# Side-chain swaps in a minibinder against a bacterial HxlR-type protein

A tryptophan, with its broad ring and hydrogen-bonding nitrogen, stands near one end of a helical stretch of leucine, alanine and phenylalanine side chains in the target, a bacterial HTH hxlR-type domain-containing protein. A three-helix minibinder of 63 residues is modelled against this surface. Nothing here is measured: all structures and outcomes are computed predictions.

Target sequence: MDVRVSETTQSPTASPSPPDCTQNSDACAVIRSILARTTDKWSILIVKSLGRGPHRFSELRRAIDGISQRMLTLTLRNLERDGLVLRTVTPTTPPRVDYELTMLGESLWTLTEAFGQWALSNRPEIEAARARFDARLDANT

Starting binder: DGLMPILLAIMAIVAKGPNGQRILRPAMRRIARQARAATNPEQKRQLREILRDLREIYRAGGQ

In the starting model, binder helix 1 lays L3, M4, L7, I10, M11 and V14 along target L108, L111, A114, F115 and W118. Binder helix 2 follows the same stretch, and helix 3 meets target M103, L104 and L111. Each candidate is made from the current lead, initially this design, and compared with it.

## 1. I10V + I50V

Predicted binding after I10V + I50V is on par with that of the current lead, which stays. Valine, one carbon smaller than isoleucine, preserves the contact between binder position 10 and target F115. In helix 3, V50 gives up a faint contact with target L104 and S107. Binder Q34 also loses contacts while I6 and L7 gain some, so small changes may offset one another.

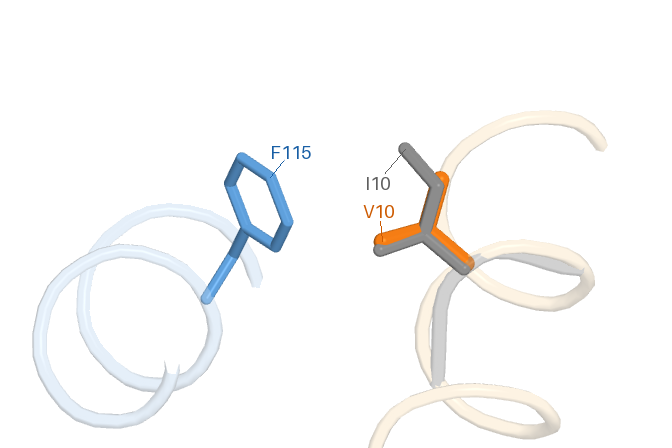
I10V beside target F115, with the old binder laid onto the new pose, the old side chain gray, the new one orange and the target residue blue. In every panel, a dashed line is a polar contact in that particular model; the text goes by what most predictions agree on, which may be fewer bonds.

## 2. L8A + I13A + L47K

In silico, the affinity of L8A + I13A + L47K declines relative to the current lead. The candidate cannot be placed reliably on the target. In the lead, binder L47 rests against target M103, while binder L8 only grazes the surface and I13 makes no consistent contact. A charge beside the hydrophobic methionine is a plausible cost, though the alanines may also contribute.

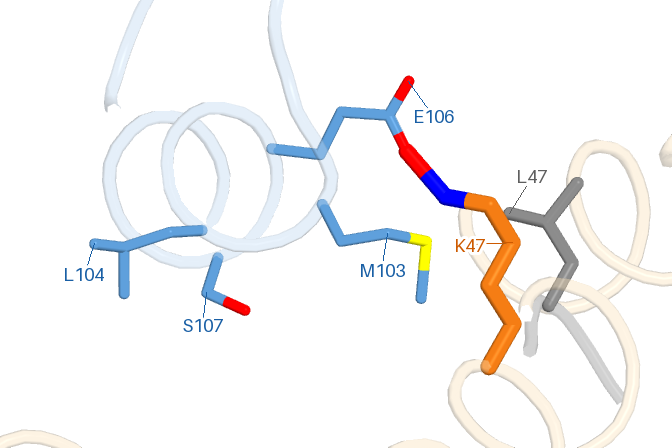
L47K with target M103, L104, E106 and S107.

## 3. R30S + I31S

When R30S + I31S goes into the binder, predicted affinity falls. Both original helix 2 residues lie against target T110, and binder I31 also covers target S107 and L111. Short, polar serines probably cannot fill that space, although no dependable model of the complex shows where they sit.

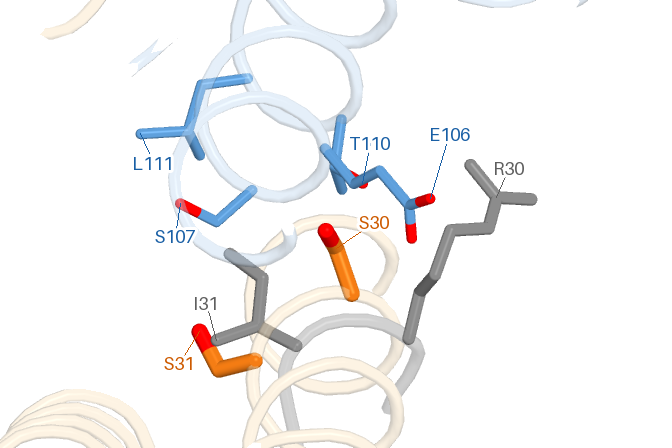
R30S and I31S, overlaid on the earlier pose, with target S107, T110 and L111.

## 4. L8F + I10D

When it comes to L8F + I10D, modelled binding gets worse. Aspartate replaces the binder isoleucine that meets target F115, and burying a carboxylate against an aromatic ring is generally costly. Phenylalanine adds bulk where binder L8 skims target L111. With the binding orientation uncertain, neither effect is established.

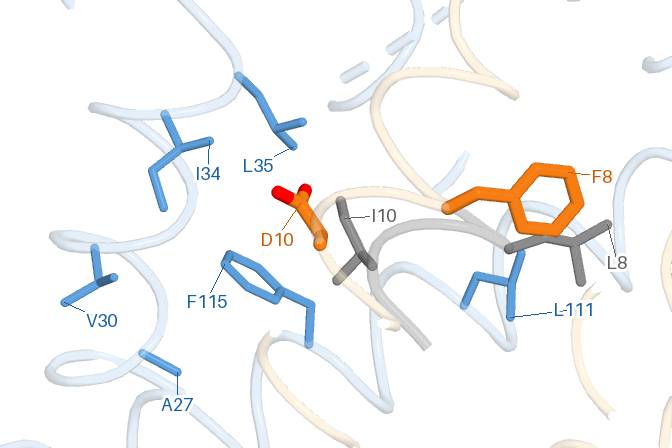
L8F and I10D with target I34, L35, L111 and F115.

## 5. I10Y + Q43Y

The binder with I10Y + Q43Y is a weaker predicted hit than the current lead. It adopts no well-defined position on the target. Tyrosine may be too large for the space binder I10 occupies beside target F115. The second ring could likewise crowd target G83, T102, M103 and L104, which binder Q43 only brushes.

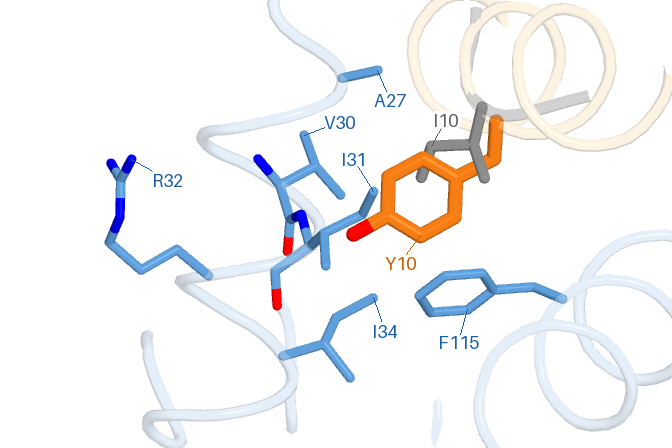
I10Y, overlaid on the earlier pose, with target V30, I31, I34 and F115.

## 6. M4W + I23T + Q43V

Candidate M4W + I23T + Q43V is predicted to be affinity-lowering. In the lead, binder M4 meets target L108, and binder I23 spans target A114, Q117 and W118. Tryptophan may overfill the first site and threonine underfill the second, while valine removes the polar amide of binder Q43. The new contacts are too uncertain to separate these possibilities.

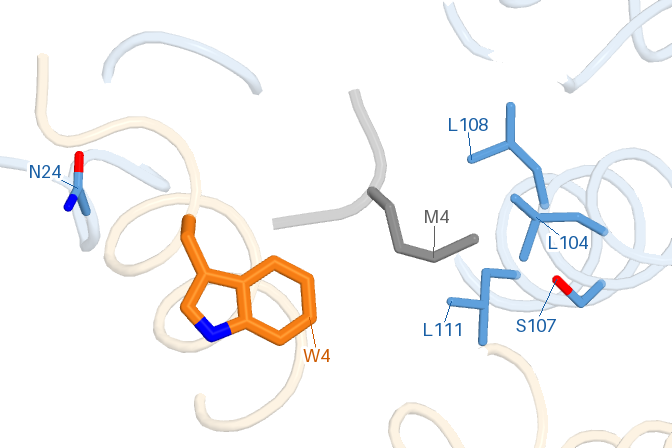
M4W, overlaid on the earlier pose, with target L104, L108 and L111.

## 7. L8A + I13M + I23Y

Computed binding after L8A + I13M + I23Y is worse than that of the current lead. Of the three binder residues replaced, only I23 makes substantial contact, against target A114, Q117 and W118. Both a smaller and a larger residue there now accompany a decline, suggesting that isoleucine fits well. However, neither swap is tested alone or yields a reliable complex.

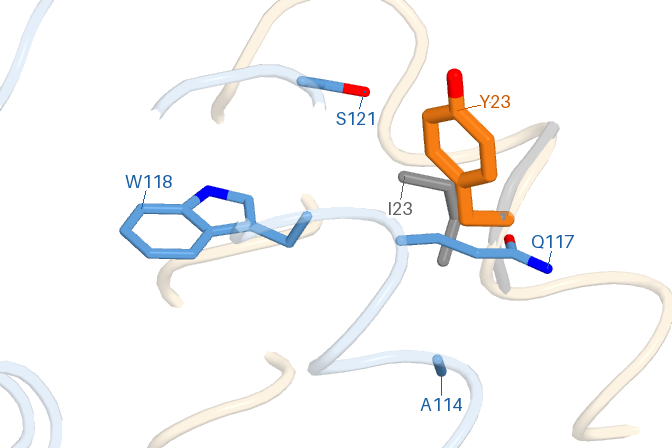
I23Y, overlaid on the earlier pose, with target A114, Q117 and W118.

## 8. L8W + Q46M

The computed affinity of L8W + Q46M drops below that of the current lead. Methionine seems chemically compatible with target L104, the partner of binder Q46. Tryptophan at binder position 8 may be harder to accommodate near target L111, but the candidate's placement is unresolved and the contacts do not settle the cause.

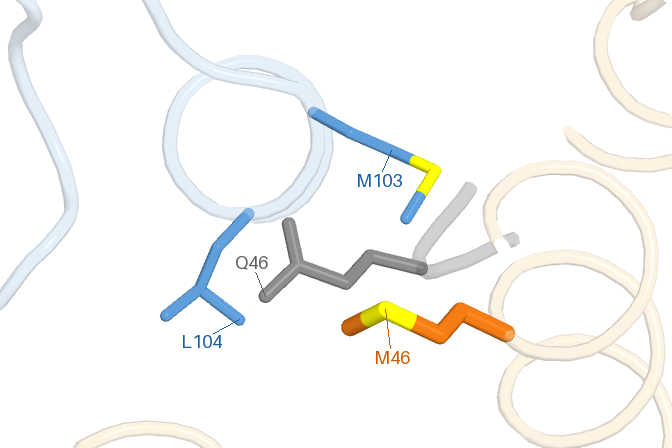
Q46M with target M103 and L104.

## 9. M4V + M11V

Putting M4V + M11V into the binder lowers its expected affinity. The two helix 1 methionines reach target L108 and the patch formed by target L111, A114 and F115, respectively. Valine is shorter and, being branched close to the backbone, less favorable in a helix. Either property could matter, though no trustworthy bound model emerges.

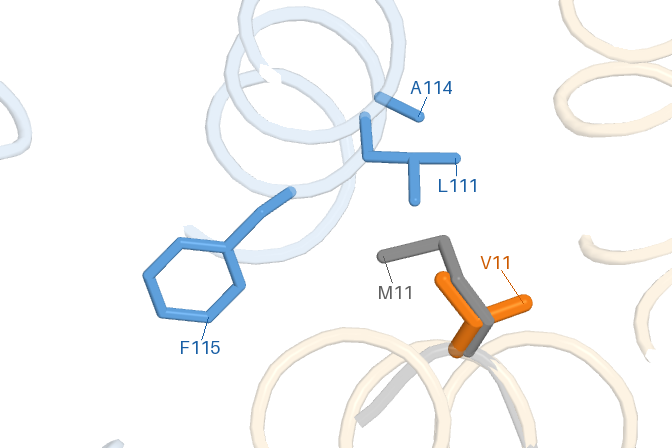
M11V, overlaid on the earlier pose, with target L111, A114 and F115.

## 10. N19S + I50S

With N19S + I50S, predicted binding to the target weakens. Binder N19 only skims target S121, as binder I50 does target L104 and S107, so the old contacts explain little, and the new ones are undetermined. Since valine is tolerated at position 50, a polar serine may disturb the binder's own hydrophobic packing.

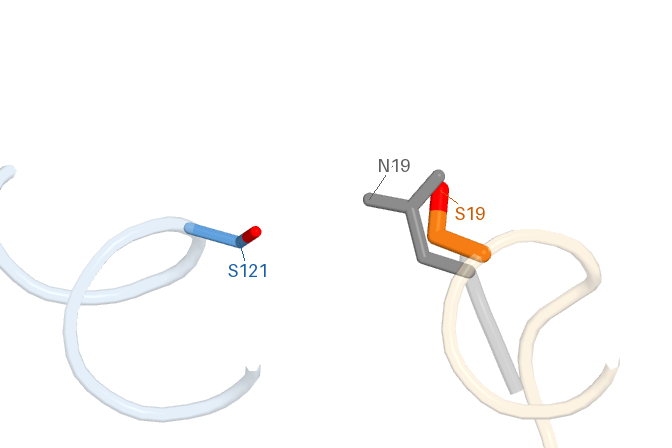
N19S, overlaid on the earlier pose, with target S121.

## 11. L7F + A27G + Q34M

The binder carrying L7F + A27G + Q34M is modelled as a weaker hit than the current lead. It has no clear docking position. Phenylalanine may crowd the place of binder L7 against target L108 and L111, and glycine may loosen helix 2. Methionine cannot reproduce the hydrogen bond from binder Q34 to target T110, but candidate 1 loses that bond without an evident penalty.

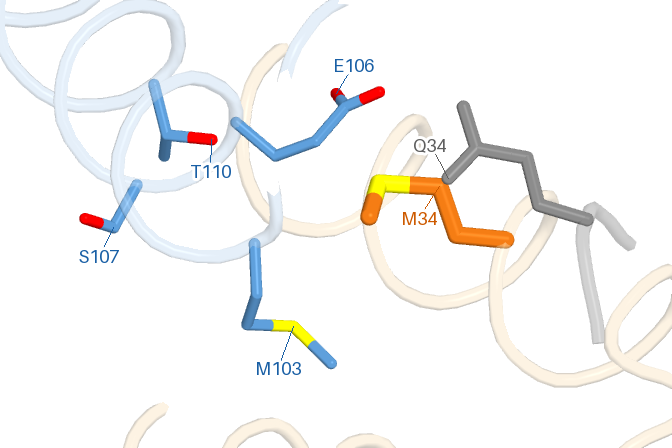
Q34M with target M103, E106, S107 and T110.

## 12. L7R + I50A

The prediction classes L7R + I50A as affinity-lowering. Arginine brings a charge to the binder position facing target L108 and L111, neither of which can neutralize it, and alanine removes hydrophobic bulk from helix 3. Both are possible costs, inferred without a reliable bound structure. The starting design remains the current lead.

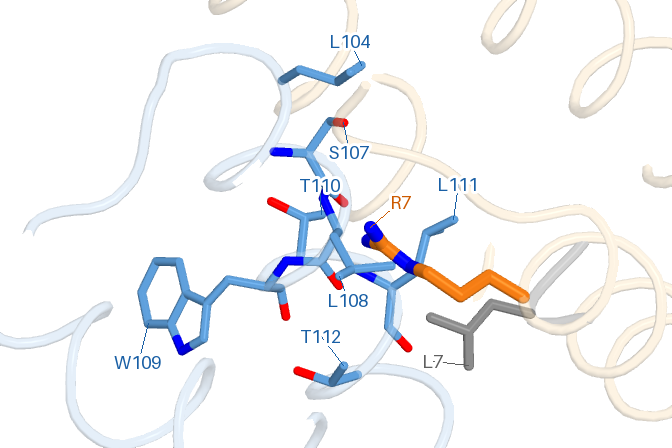
L7R, overlaid on the earlier pose, with target L108, L111 and T112.

## 13. I6K + I10L

Predicted binding after I6K + I10L is far better than that of the current lead. Binder I6 has no lasting contact, whereas K6 lies along target I34 and L35 and forms a salt bridge with target D40, despite the nearby positive charge of target R37. Binder L10 keeps target F115 and adds target I31, I34 and L35.

Binder I13 now reaches target V30 and binder L7 reaches target T112, while binder Q34 loses its hydrogen bond. Helix 1 thus engages a second stretch of the target, which probably explains the large gain, though the two swaps cannot be credited separately. This candidate becomes the current lead.

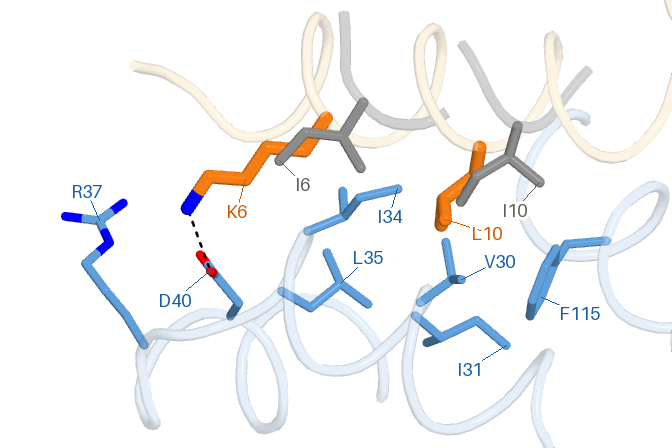
I6K and I10L with target I31, I34, L35, R37, D40 and F115.

## 14. R30K + Q34L

In silico, the affinity of R30K + Q34L improves over the current lead. Binder K30 rests on target T110, as the arginine does. Binder L34 retains target E106 and S107 but no longer reaches M103. No new contact explains the gain, although leucine's preference for helices may help. Both swaps are carried forward.

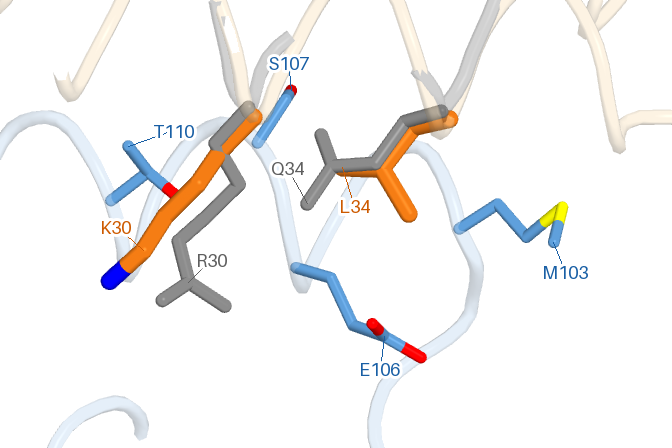
R30K and Q34L with target M103, E106, S107 and T110.

## 15. M4F + L10M + Q46Y

When M4F + L10M + Q46Y enters the binder, predicted affinity falls sharply. Binder F4 adds contacts with target L84 and L111, and binder Y46 stays on target L104. Binder M10, however, holds only target F115, releasing I31, I34 and L35, and binder K6, L8 and L47 also lose some packing. A looser hold on the second stretch may outweigh what the phenylalanine adds, or the new rings may shift the fit. The lead is unchanged.

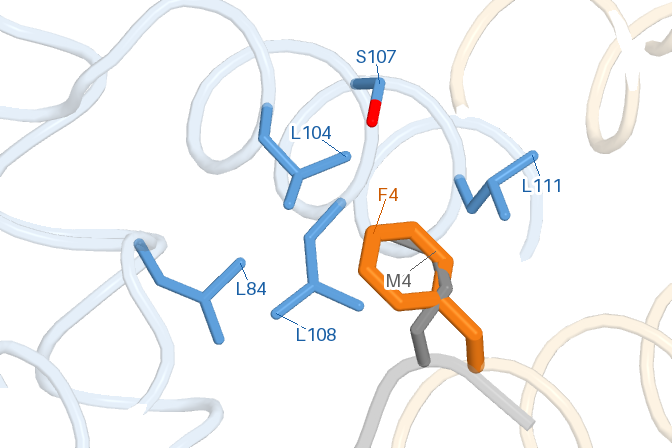
M4F with target L84, L104, L108 and L111.

## 16. P5R + G17T + Q46A

For P5R + G17T + Q46A, modelled binding gets better. In the binder loop after helix 1, T17 packs against target W118 and hydrogen-bonds to it, where glycine has no regular partner. Binder A46 still meets target L104. Binder R5 stays clear of the target, but removing proline may regularize helix 1, where L3, K6 and L10 gain target I34, S33 and A27, respectively, while binder M4 and K6 shed some packing. All three swaps pass into the current lead, with their individual contributions unknown.

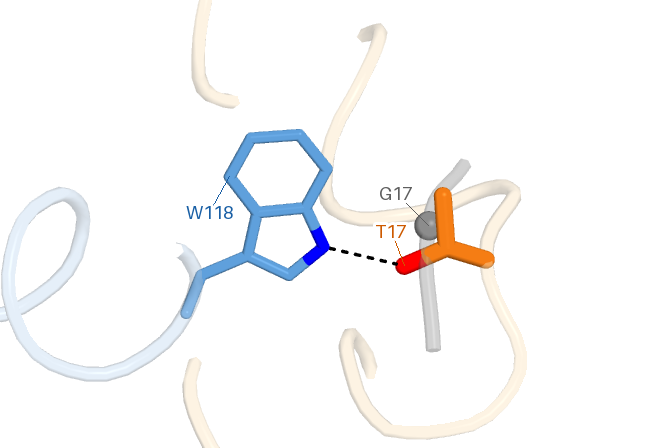
G17T with target W118.

## 17. M11F + A27Q

The binder with M11F + A27Q is a weaker computed hit than the current lead. Binder F11 adds target A114 to L111 and F115, and binder Q27 settles against target T110 and A114. Elsewhere, binder L10 gains target I34, but binder L3 loses it, K6 loses its bond to target S33, and L8 leaves target L111. The larger side chains may displace helix 1, and neither is kept.

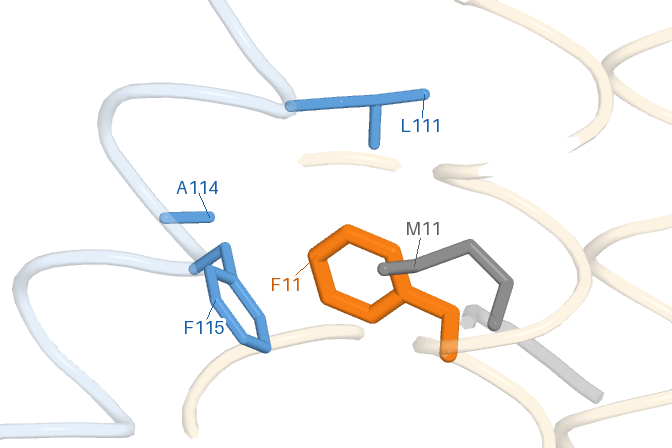
M11F with target L111, A114 and F115.

## 18. A38E + D53S

Candidate A38E + D53S is predicted to be affinity-preserving. Binder E38 lies against target M103, which alanine only grazes, while binder position 53 has no consistent target partner before or after. Binder Q43 loses hydrogen bonds to target T102 and the L104 backbone, possibly cancelling the added packing. The current lead is retained.

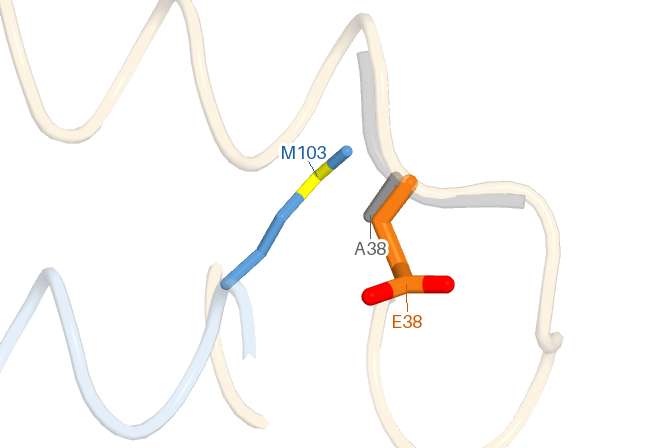
A38E with target M103.

## 19. L3K + L54F

Expected binding after L3K + L54F is worse than that of the current lead. Binder L3 nestles among target I34, D40, I44 and L108; lysine keeps only L108 of these, meeting target T39 and forming a salt bridge with target D82. Meanwhile, binder K6 loses target S33, I34 and its D40 salt bridge. Binder F54 retains target L111, so the rearrangement around helix 1 is the likelier cause. Neither swap is kept.

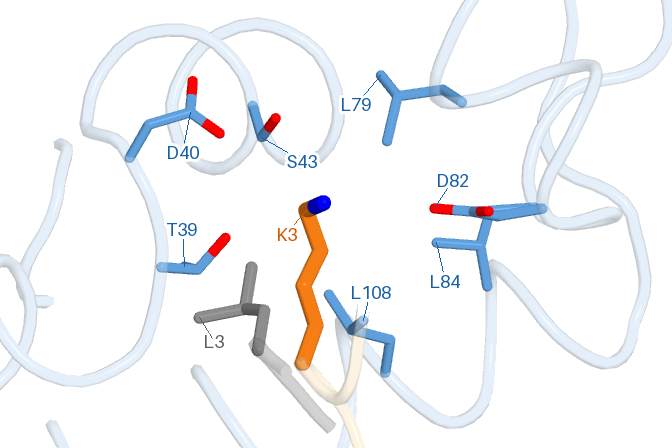
L3K with target T39, D40, D82 and L108.

## What the predictions favor

The best design is candidate 16, which carries P5R + I6K + I10L + G17T + R30K + Q34L + Q46A and is predicted to bind far better than the start, with a confidently modelled interface.

Final binder: DGLMRKLLALMAIVAKTPNGQRILRPAMRKIARLARAATNPEQKRALREILRDLREIYRAGGQ

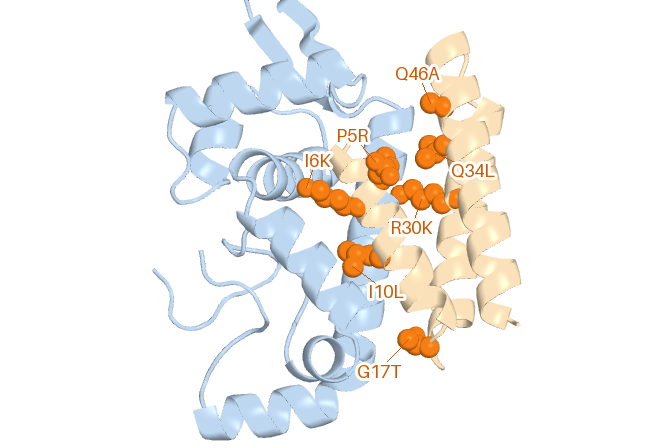
The final complex, with the target pale blue, the binder pale orange and side chains that differ from the start as orange spheres.

The predictions favor a binder that covers target L108, L111 and F115 with medium-sized hydrophobic side chains while also reaching the target stretch from D26 to I44. Binder M4, L7, M11, I31 and L54 supply the central packing, and leucines at positions 3 and 10 bridge the two regions. Lysine suits binder position 6, where its carbon chain can lie on target I34 and its charged tip can meet target D40 and S33.

At one end, binder V14, T17 and I23 surround target W118, with threonine adding a hydrogen bond. Binder K30 and L34 follow target T110, S107 and E106 toward the other end, where binder Q43, A46 and L47 meet target M103 and L104.

The predictions disfavor charges at binder positions 3, 7, 10 and 47, aromatic rings at 4, 7, 8, 10, 11 and 23, and small polar residues at 23, 31 and 50. Each of these preferences is inferred from combined swaps. Extra local packing or a new salt bridge appears not to pay when it loosens the hold of helix 1 on either target region.